# Fitting a nanobody to a DUF5983 family protein from Serratia

The site considered here, on a DUF5983 family protein from Serratia, mixes nonpolar and charged chemistry. Alanine, valine and isoleucine side chains share its helices with glutamate and aspartate, and an adjoining loop presents glycine, leucine and proline. A binder must cover the nonpolar surface without stranding the acidic groups away from water or a polar partner.

Target sequence: MGKIKMAELSKLALAVPSCKMAVISTAHVLERDSELLPTLSWDKQEEEGLNWLVCTGTGWIVLPHEAEDWAEVLVHCGVSESTIATITVLIDAGFDAVNFDVAASTIDGLPRYDW

Starting nanobody, 120 residues: QVQLVESGGGLVQAGGSLRLSCAASGSIASFILLGWYRQAPGKQREVVATSLKEGGTFYADSVKGRFTISRDNDKNTVDLQMNNLKPEDTADYYCRALRIYNGKSVLDYWGQGTQVTVSS

Predicted structure:
């Protein structure tokens, strides 16, 4: 067994890529979008889903930096304006990804819905 | 096609106030996001304030409590009231408007900018 030196652990922290993910409630998503988004995700049997949209069982994760045209794609698929605006504001705030999760808190000022 | 024209920039002493106005050539009621952004020399453009059609407003930490964004759907303007100005607020200020057209196109409009200089 080798042992890991202190300098090697700090180099690992610098070498590993990371991203900043916003975690917010699914209440920020219209009910019709919550029904649509799972049908767009990558895990379909026929392999036609978006590989930057992941269903998690408690919501879904959007990785907009992996698709330069993420907003146009979602709009063409029928995703509502409010979801686009919410993701855009979070990107402006410095997040790389958005996790809409049923257990997460709501954020004042973002659109939210009762469903 | 919408044009955005900023006005109200200029030279102001530290502690002073300015009001920026962004006039749109068409209706702003359909825009899902309206905002003010700024770029200081040698720096990247940063968000200053954002107003959501179906939501509230957001401010950069550096301007919160001093700046206020407001929209007027009747006049088709988006204003930024800037109070207690500091030299670090010196920048070019840009208006931005985002909307979805015909359910298919994301239209992201930017103005030409207006210069704000805050002297000590």

Numbering runs sequentially along each chain, without an antibody scheme. All structures and effects on binding are computed from predicted interfaces, and none is measured. Each variant is compared with the parent sequence, meaning the best design up to that point.

## The helical face and its neighbouring loop

If I32N and I100L are applied to the binder, binding is predicted to go down. In the parent, I32 of CDR1 lies against target E81, I84 and A85, while I100 of CDR3 meets target V75 and E81. The variant cannot be placed reliably. A polar amide may suit this largely nonpolar patch poorly, or leucine may branch in an awkward place, but the two effects cannot be separated.

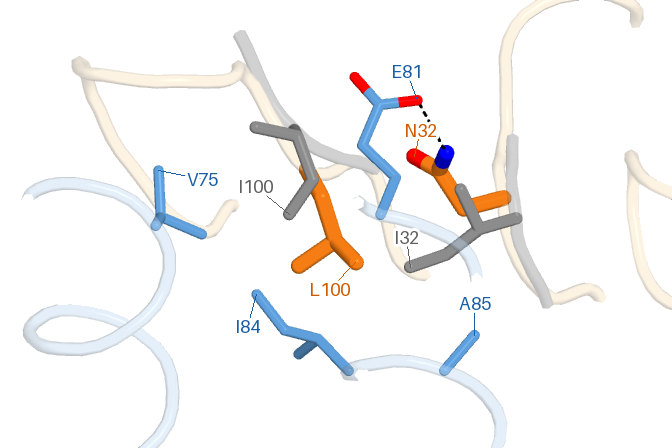
I32N and I100L near target V75, E81, I84 and A85, with old side chains in gray, new ones in orange and target residues in blue. Dashes in these pictures mark polar contacts in a single prediction; the text counts only contacts that most of the models share.

Carrying L33Y and F58Y, the modelled complex appears less stable than the parent's. Binder L33 in CDR1 rests on target T88, and F58 in CDR2 covers target V89, G109 and L110. The variant has no dependable binding geometry. Both changes add bulk and a hydroxyl, which either contact may be unable to accommodate.

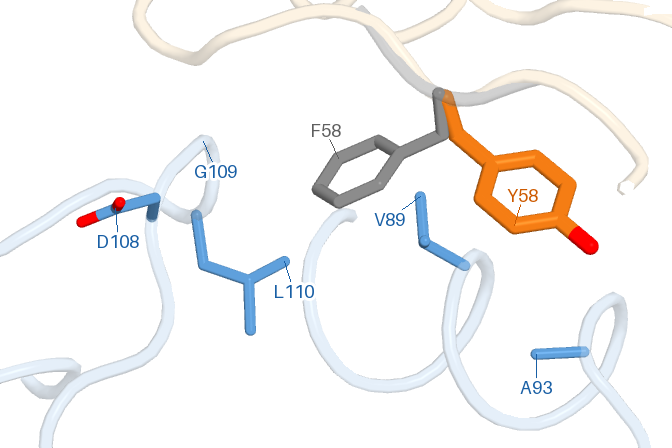
F58Y overlaid on the parent's pose, near target V89, G109 and L110.

Once V106H is made, the predicted interaction is undermined. This CDR3 valine sits against target A71 and E72, whereas the histidine variant finds no clear placement. The position probably prefers an aliphatic group to a polar ring, despite the nearby glutamate.

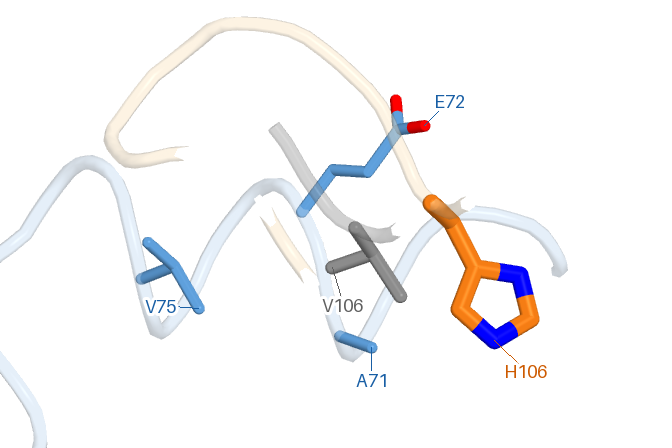
V106H beside target A71, E72 and V75.

If K104L and V106L are introduced into CDR3, binding is expected to go up. Binder K104 only grazes target E72, V75 and H76, while L104 forms a backbone hydrogen bond to H76. L106 keeps the valine's contacts with target A71 and E72. The loop may sit better against the helix, although binder E54 now approaches the like-charged target E81. Both leucines are carried forward.

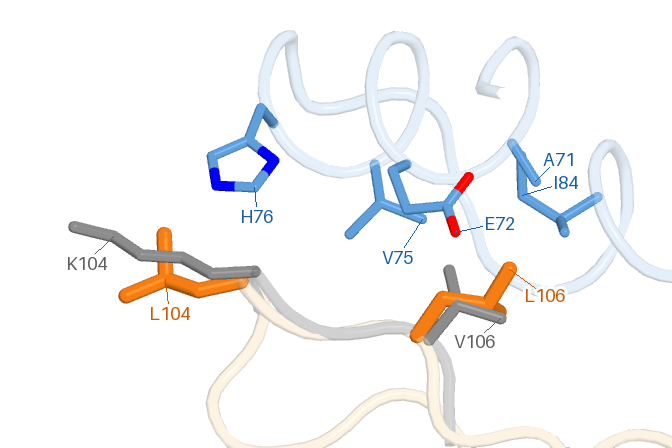
K104L and V106L alongside target A71, E72, V75 and H76.

## CDR2 and the centre of the site

Carrying T50S and L52G in CDR2, the complex appears far less stable in the prediction. In this parent, binder T50 lightly contacts target V89 and D92, and L52 skims target A85 and G109 through P111. The variant's position is unresolved. Such light contacts hardly explain the loss, though removing side-chain bulk may loosen CDR2 itself.

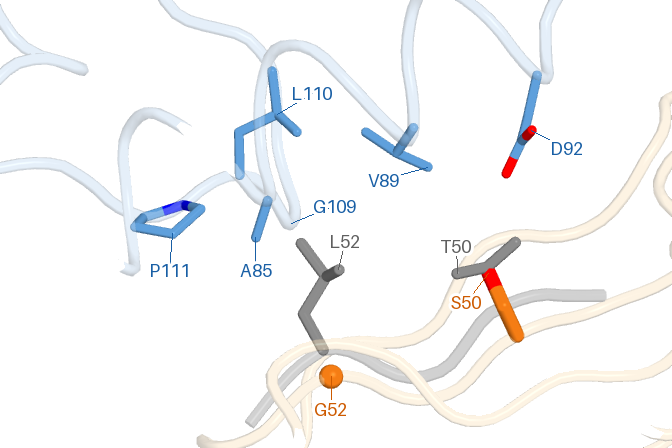
T50S and L52G superimposed on the parent's pose, near target V89, D92, L110 and P111.

Once I32A, L98M and G103Y are made, the modelled interaction is strengthened. Binder A32 keeps target E81 but gives up I84 and A85. In CDR3, flexible M98 reaches target A85, where leucine only brushed T88, so methionine may take over surface that isoleucine vacates. Y103, like the glycine before it, has little contact with target V75.

Elsewhere, binder V47 gains target A93, binder L52 and E54 gain target P111, and E54 leaves the vicinity of target E81. Binder G56 and F58 lose their hold on target G109. All three changes are retained, with no way to apportion credit.

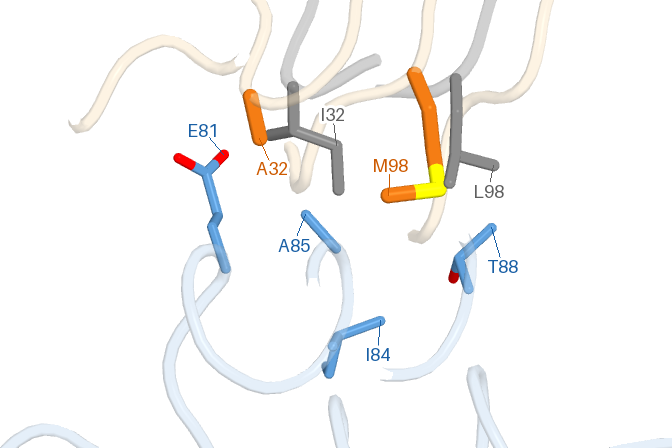
I32A and L98M near target E81, I84, A85 and T88.

If E54I, R99N and L104H are applied, predicted binding falls sharply. In the parent, binder E54 in CDR2 leans on target P111, R99 in CDR3 lies at the fringe of target E81, and L104 hydrogen-bonds through its backbone to target H76. No reliable complex emerges. Histidine could in principle keep a backbone bond, and the responsible change remains unidentified.

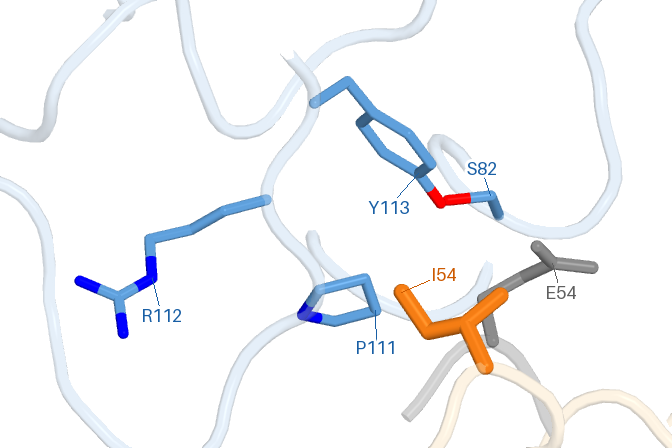
E54I laid onto the parent's pose beside target P111, R112 and Y113.

Carrying L33P, G56A and R96Y, the computed complex appears much less stable than the parent's. Binder L33 covers target T88, G56 in CDR2 lies close to target G109, and R96 in CDR3 forms a salt bridge with target D92. The variant is not convincingly docked. Proline restricts the backbone, alanine adds a methyl near the target loop, and tyrosine cannot form the ion pair, so any of them could contribute.

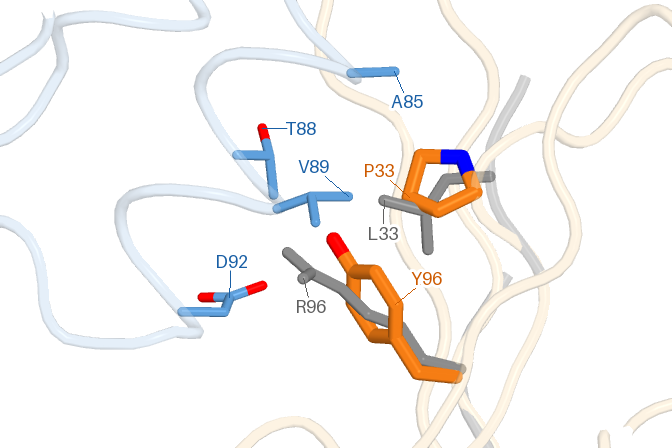
L33P and R96Y overlaid on the parent's pose, near target A85, T88, V89 and D92.

Once G55Y is made, the predicted interaction is severely undermined. This CDR2 glycine makes only glancing contact with target G109, L110 and P111, and the tyrosine variant has no trustworthy placement. Glycine may permit a backbone turn, or a close approach, that a large side chain prevents.

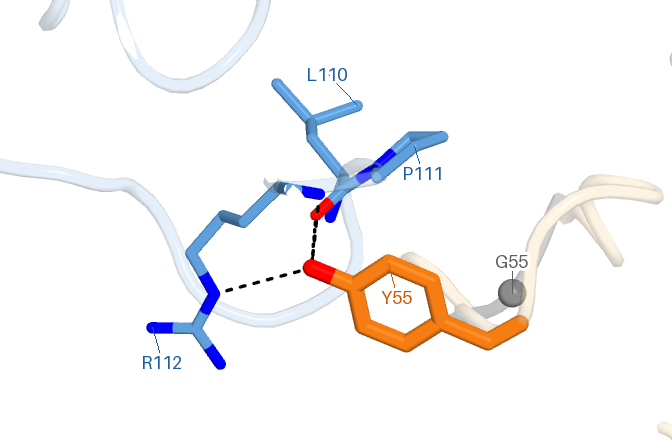
G55Y next to target L110, P111 and R112.

## The surroundings of target E81

If T57I and R99D are applied, binding is predicted to go up. Binder position 57 in CDR2 remains marginal to target G109, while D99 replaces a weakly engaged arginine with a negative charge near target E81. Binder E54 also approaches E81, and binder I100 loses a backbone hydrogen bond to it. New contacts from binder L52 to target A85 and from binder M98 to target T88 may compensate, but the contacts do not readily explain the gain. Both changes pass into the parent sequence.

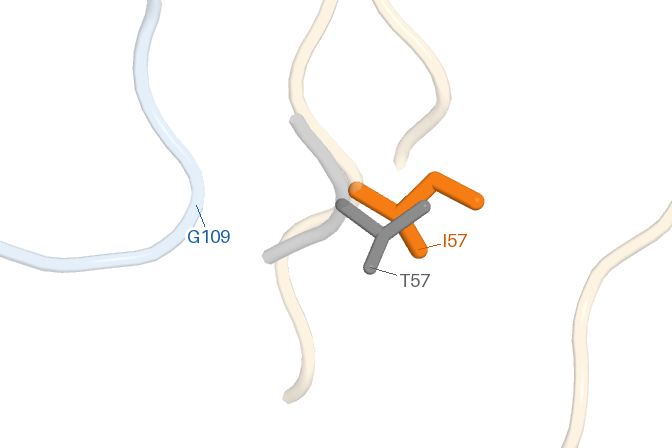
T57I beside target G109.

Carrying I100A, the modelled complex appears more stable than the parent's. The binder's alanine keeps target V75 and E81 while releasing I84. In CDR2, L52 and F58 gain target L110, and G56 recovers its backbone hydrogen bond with target G109. Contacts from binder V47, T50 and L52 to target A93, V89 and A85, respectively, are lost. A smaller side chain plausibly lets the nanobody settle toward the target loop, and A100 is kept.

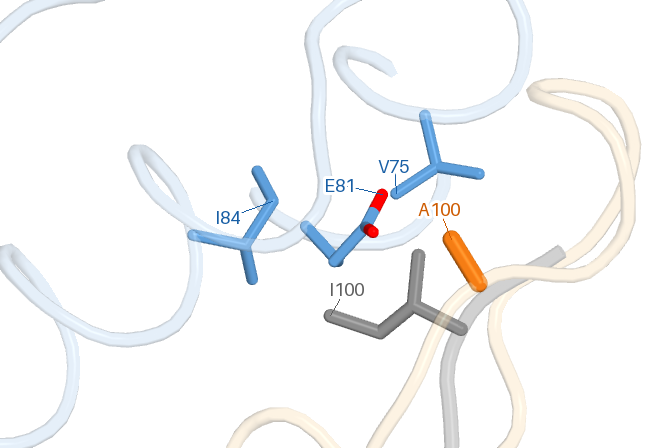
I100A against target V75, E81 and I84.

Once M98Y and Y103M are made, the computed interaction is greatly undermined. In this parent, binder M98 spans target I84 and A85, and Y103 now lies across target R32, G78, V79 and S80. Y98 retains only I84, and M103 shifts to target H76. Binder A100 and L106 also lose target V75 and E72, respectively, and binder D99 moves away from target E81. The pattern suggests a displaced CDR3, with the broad aromatic contact among its losses.

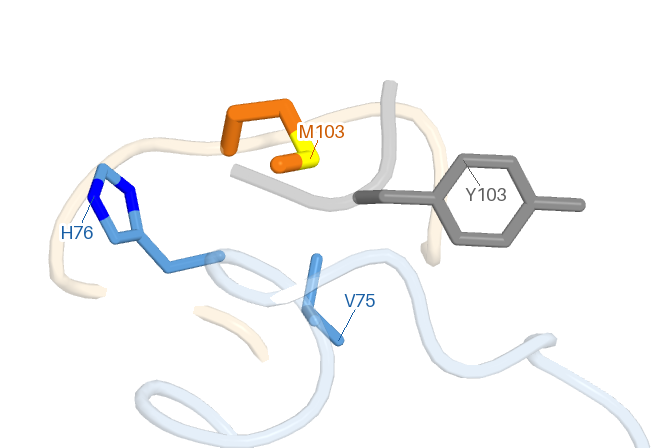
Y103M near target V75 and H76, with the parent laid onto the variant's pose.

## The G109 loop and the helical contacts

If G55R is applied, binding is expected to drop steeply. The binder's glycine scarcely meets target G109 and P111, yet arginine leaves the complex without a credible arrangement. Since both an aromatic and a charged replacement fare badly, the likely requirement is glycine's small size or backbone freedom.

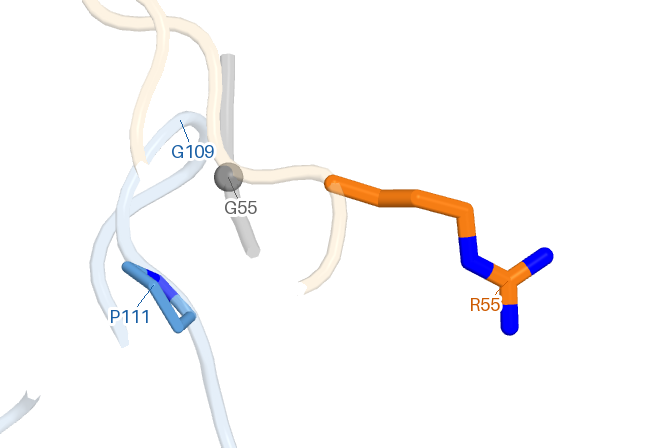
G55R beside target G109 and P111.

Carrying G56S and R96S, the predicted complex appears far less stable. In the parent, binder G56 hydrogen-bonds backbone to backbone with target G109, while R96 no longer pairs with target D92 and only skirts T88. The variant cannot be positioned with confidence. Loss of a salt bridge is therefore an unlikely explanation. Serine at 56 may disturb the backbone pairing, although R96S could also contribute.

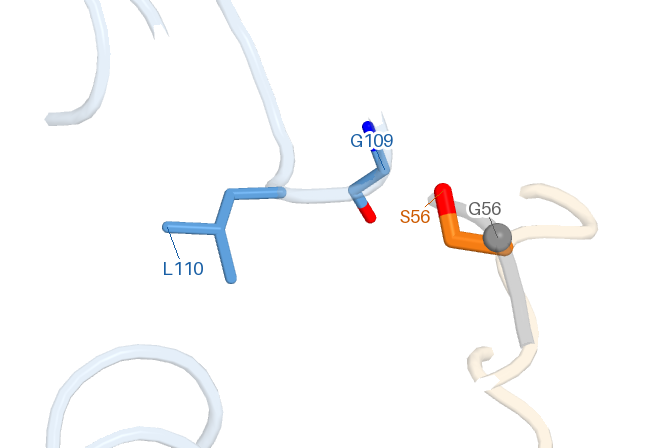
G56S superimposed on the parent's pose, near target G109 and L110.

Once T50D and L106G are made, the modelled interaction is badly weakened. Binder T50 sits at the margin of target V89 and D92, and L106 covers target A71, E72 and V75. No dependable geometry remains. Aspartate could be repelled by D92, while glycine removes the side chain covering that helical patch.

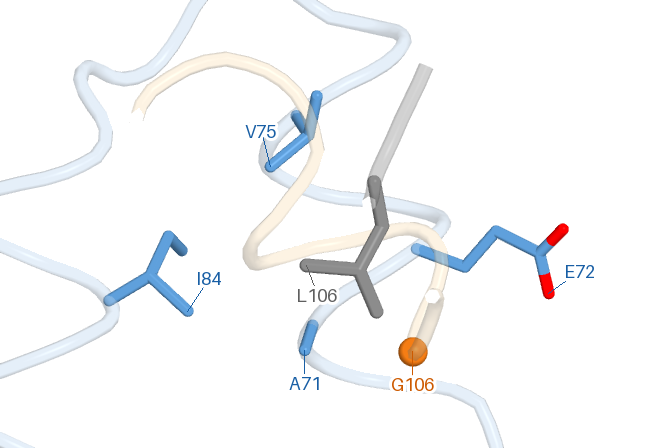
L106G overlaid on the parent's pose, near target A71, E72, V75 and I84.

If L33A is applied, predicted binding goes down markedly. The binder's leucine rests against target T88, and the alanine variant has no reliable placement. This single change suggests that a methyl group is too short to maintain that contact or to support the neighbouring binder loops.

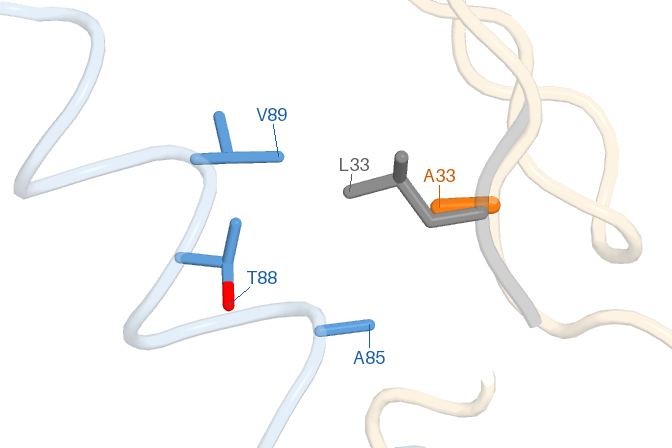
L33A laid onto the parent's pose, near target A85, T88 and V89.

Carrying A100Y and L106Y, the computed complex appears much less stable than the parent's. Binder Y100 adds target I84 to V75 and E81, while Y106 keeps target A71 and E72 but loses V75. Binder V47 and T50 regain target A93 and V89, and binder E54 nears target E81. Meanwhile, binder L52 and F58 lose target L110, and the bond between binder G56 and target G109 disappears. This largely reverses the shift seen with I100A, suggesting that bulk in CDR3 levers CDR2 away from the target loop.

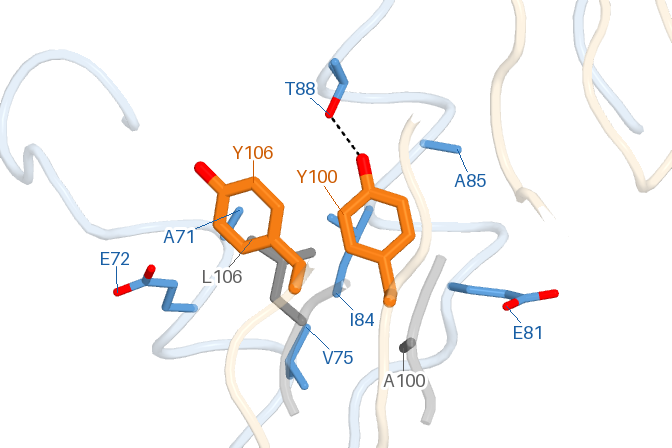
A100Y and L106Y among target A71, E72, V75, E81 and I84.

Once L33I and G56V are made, the predicted interaction is strongly undermined. The parent's L33 contacts target T88 and its G56 pairs with the backbone of target G109, whereas the variant's placement is uncertain. Both replacements branch at the beta carbon, which may crowd a close contact or strain the backbone, but neither is tested alone.

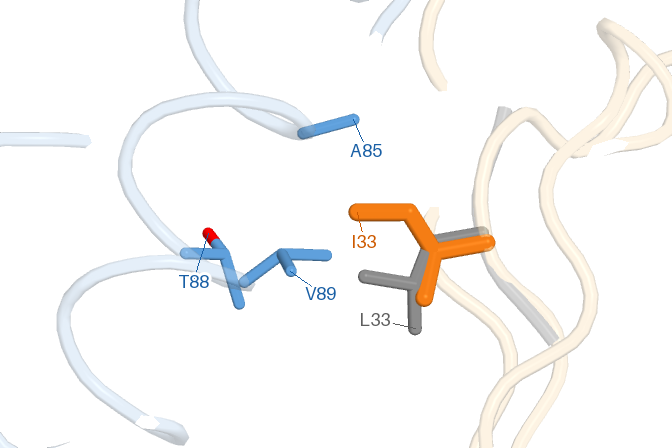
L33I overlaid on the parent's pose, near target A85, T88 and V89.

## What the target asks of a binder

The best design carries I32A, T57I, L98M, R99D, A100 in place of I100, G103Y, K104L and V106L. It is predicted to bind far better than the starting nanobody, with moderate confidence in the modelled interface.

Its sequence is: QVQLVESGGGLVQAGGSLRLSCAASGSIASFALLGWYRQAPGKQREVVATSLKEGGIFYADSVKGRFTISRDNDKNTVDLQMNNLKPEDTADYYCRAMDAYNYLSLLDYWGQGTQVTVSS

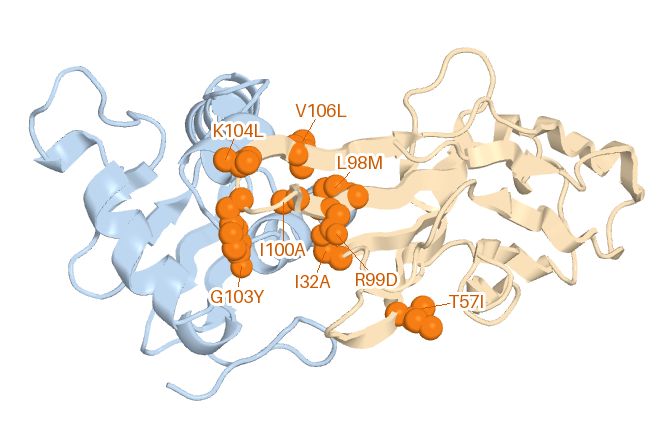
The final complex, with the target in pale blue, the binder in pale orange and side chains that differ from the start as orange spheres.

Along the helices, the predictions favor nonpolar side chains of well-matched size. These are binder L33 on target T88, M98 across target I84 and A85, L106 over target A71, E72 and V75, and small residues at binder positions 32 and 100 beside target E81. Binder Y103 adds a broad contact with target R32 and G78 through S80, while framework Y37 hydrogen-bonds to target D92 with V47 alongside. Of the retained changes, only I100A is tested in isolation.

At the target loop, they favor glycine at binder positions 55 and 56, the latter pairing with the backbone of target G109. Binder L52 and F58 supply hydrophobic cover for target V89 and L110, and binder E54 rests on target P111 while hydrogen-bonding to target Y113.

The predictions argue against large side chains at binder position 55, shortening L33, and histidine at 106. Less certainly, because the changes occur in combination, they disfavor replacing binder G56 or placing bulky rings at 98, 100 and 106. Binder D99 is tolerated near target E81, which suggests that shape and backbone fit matter more here than matching every charge.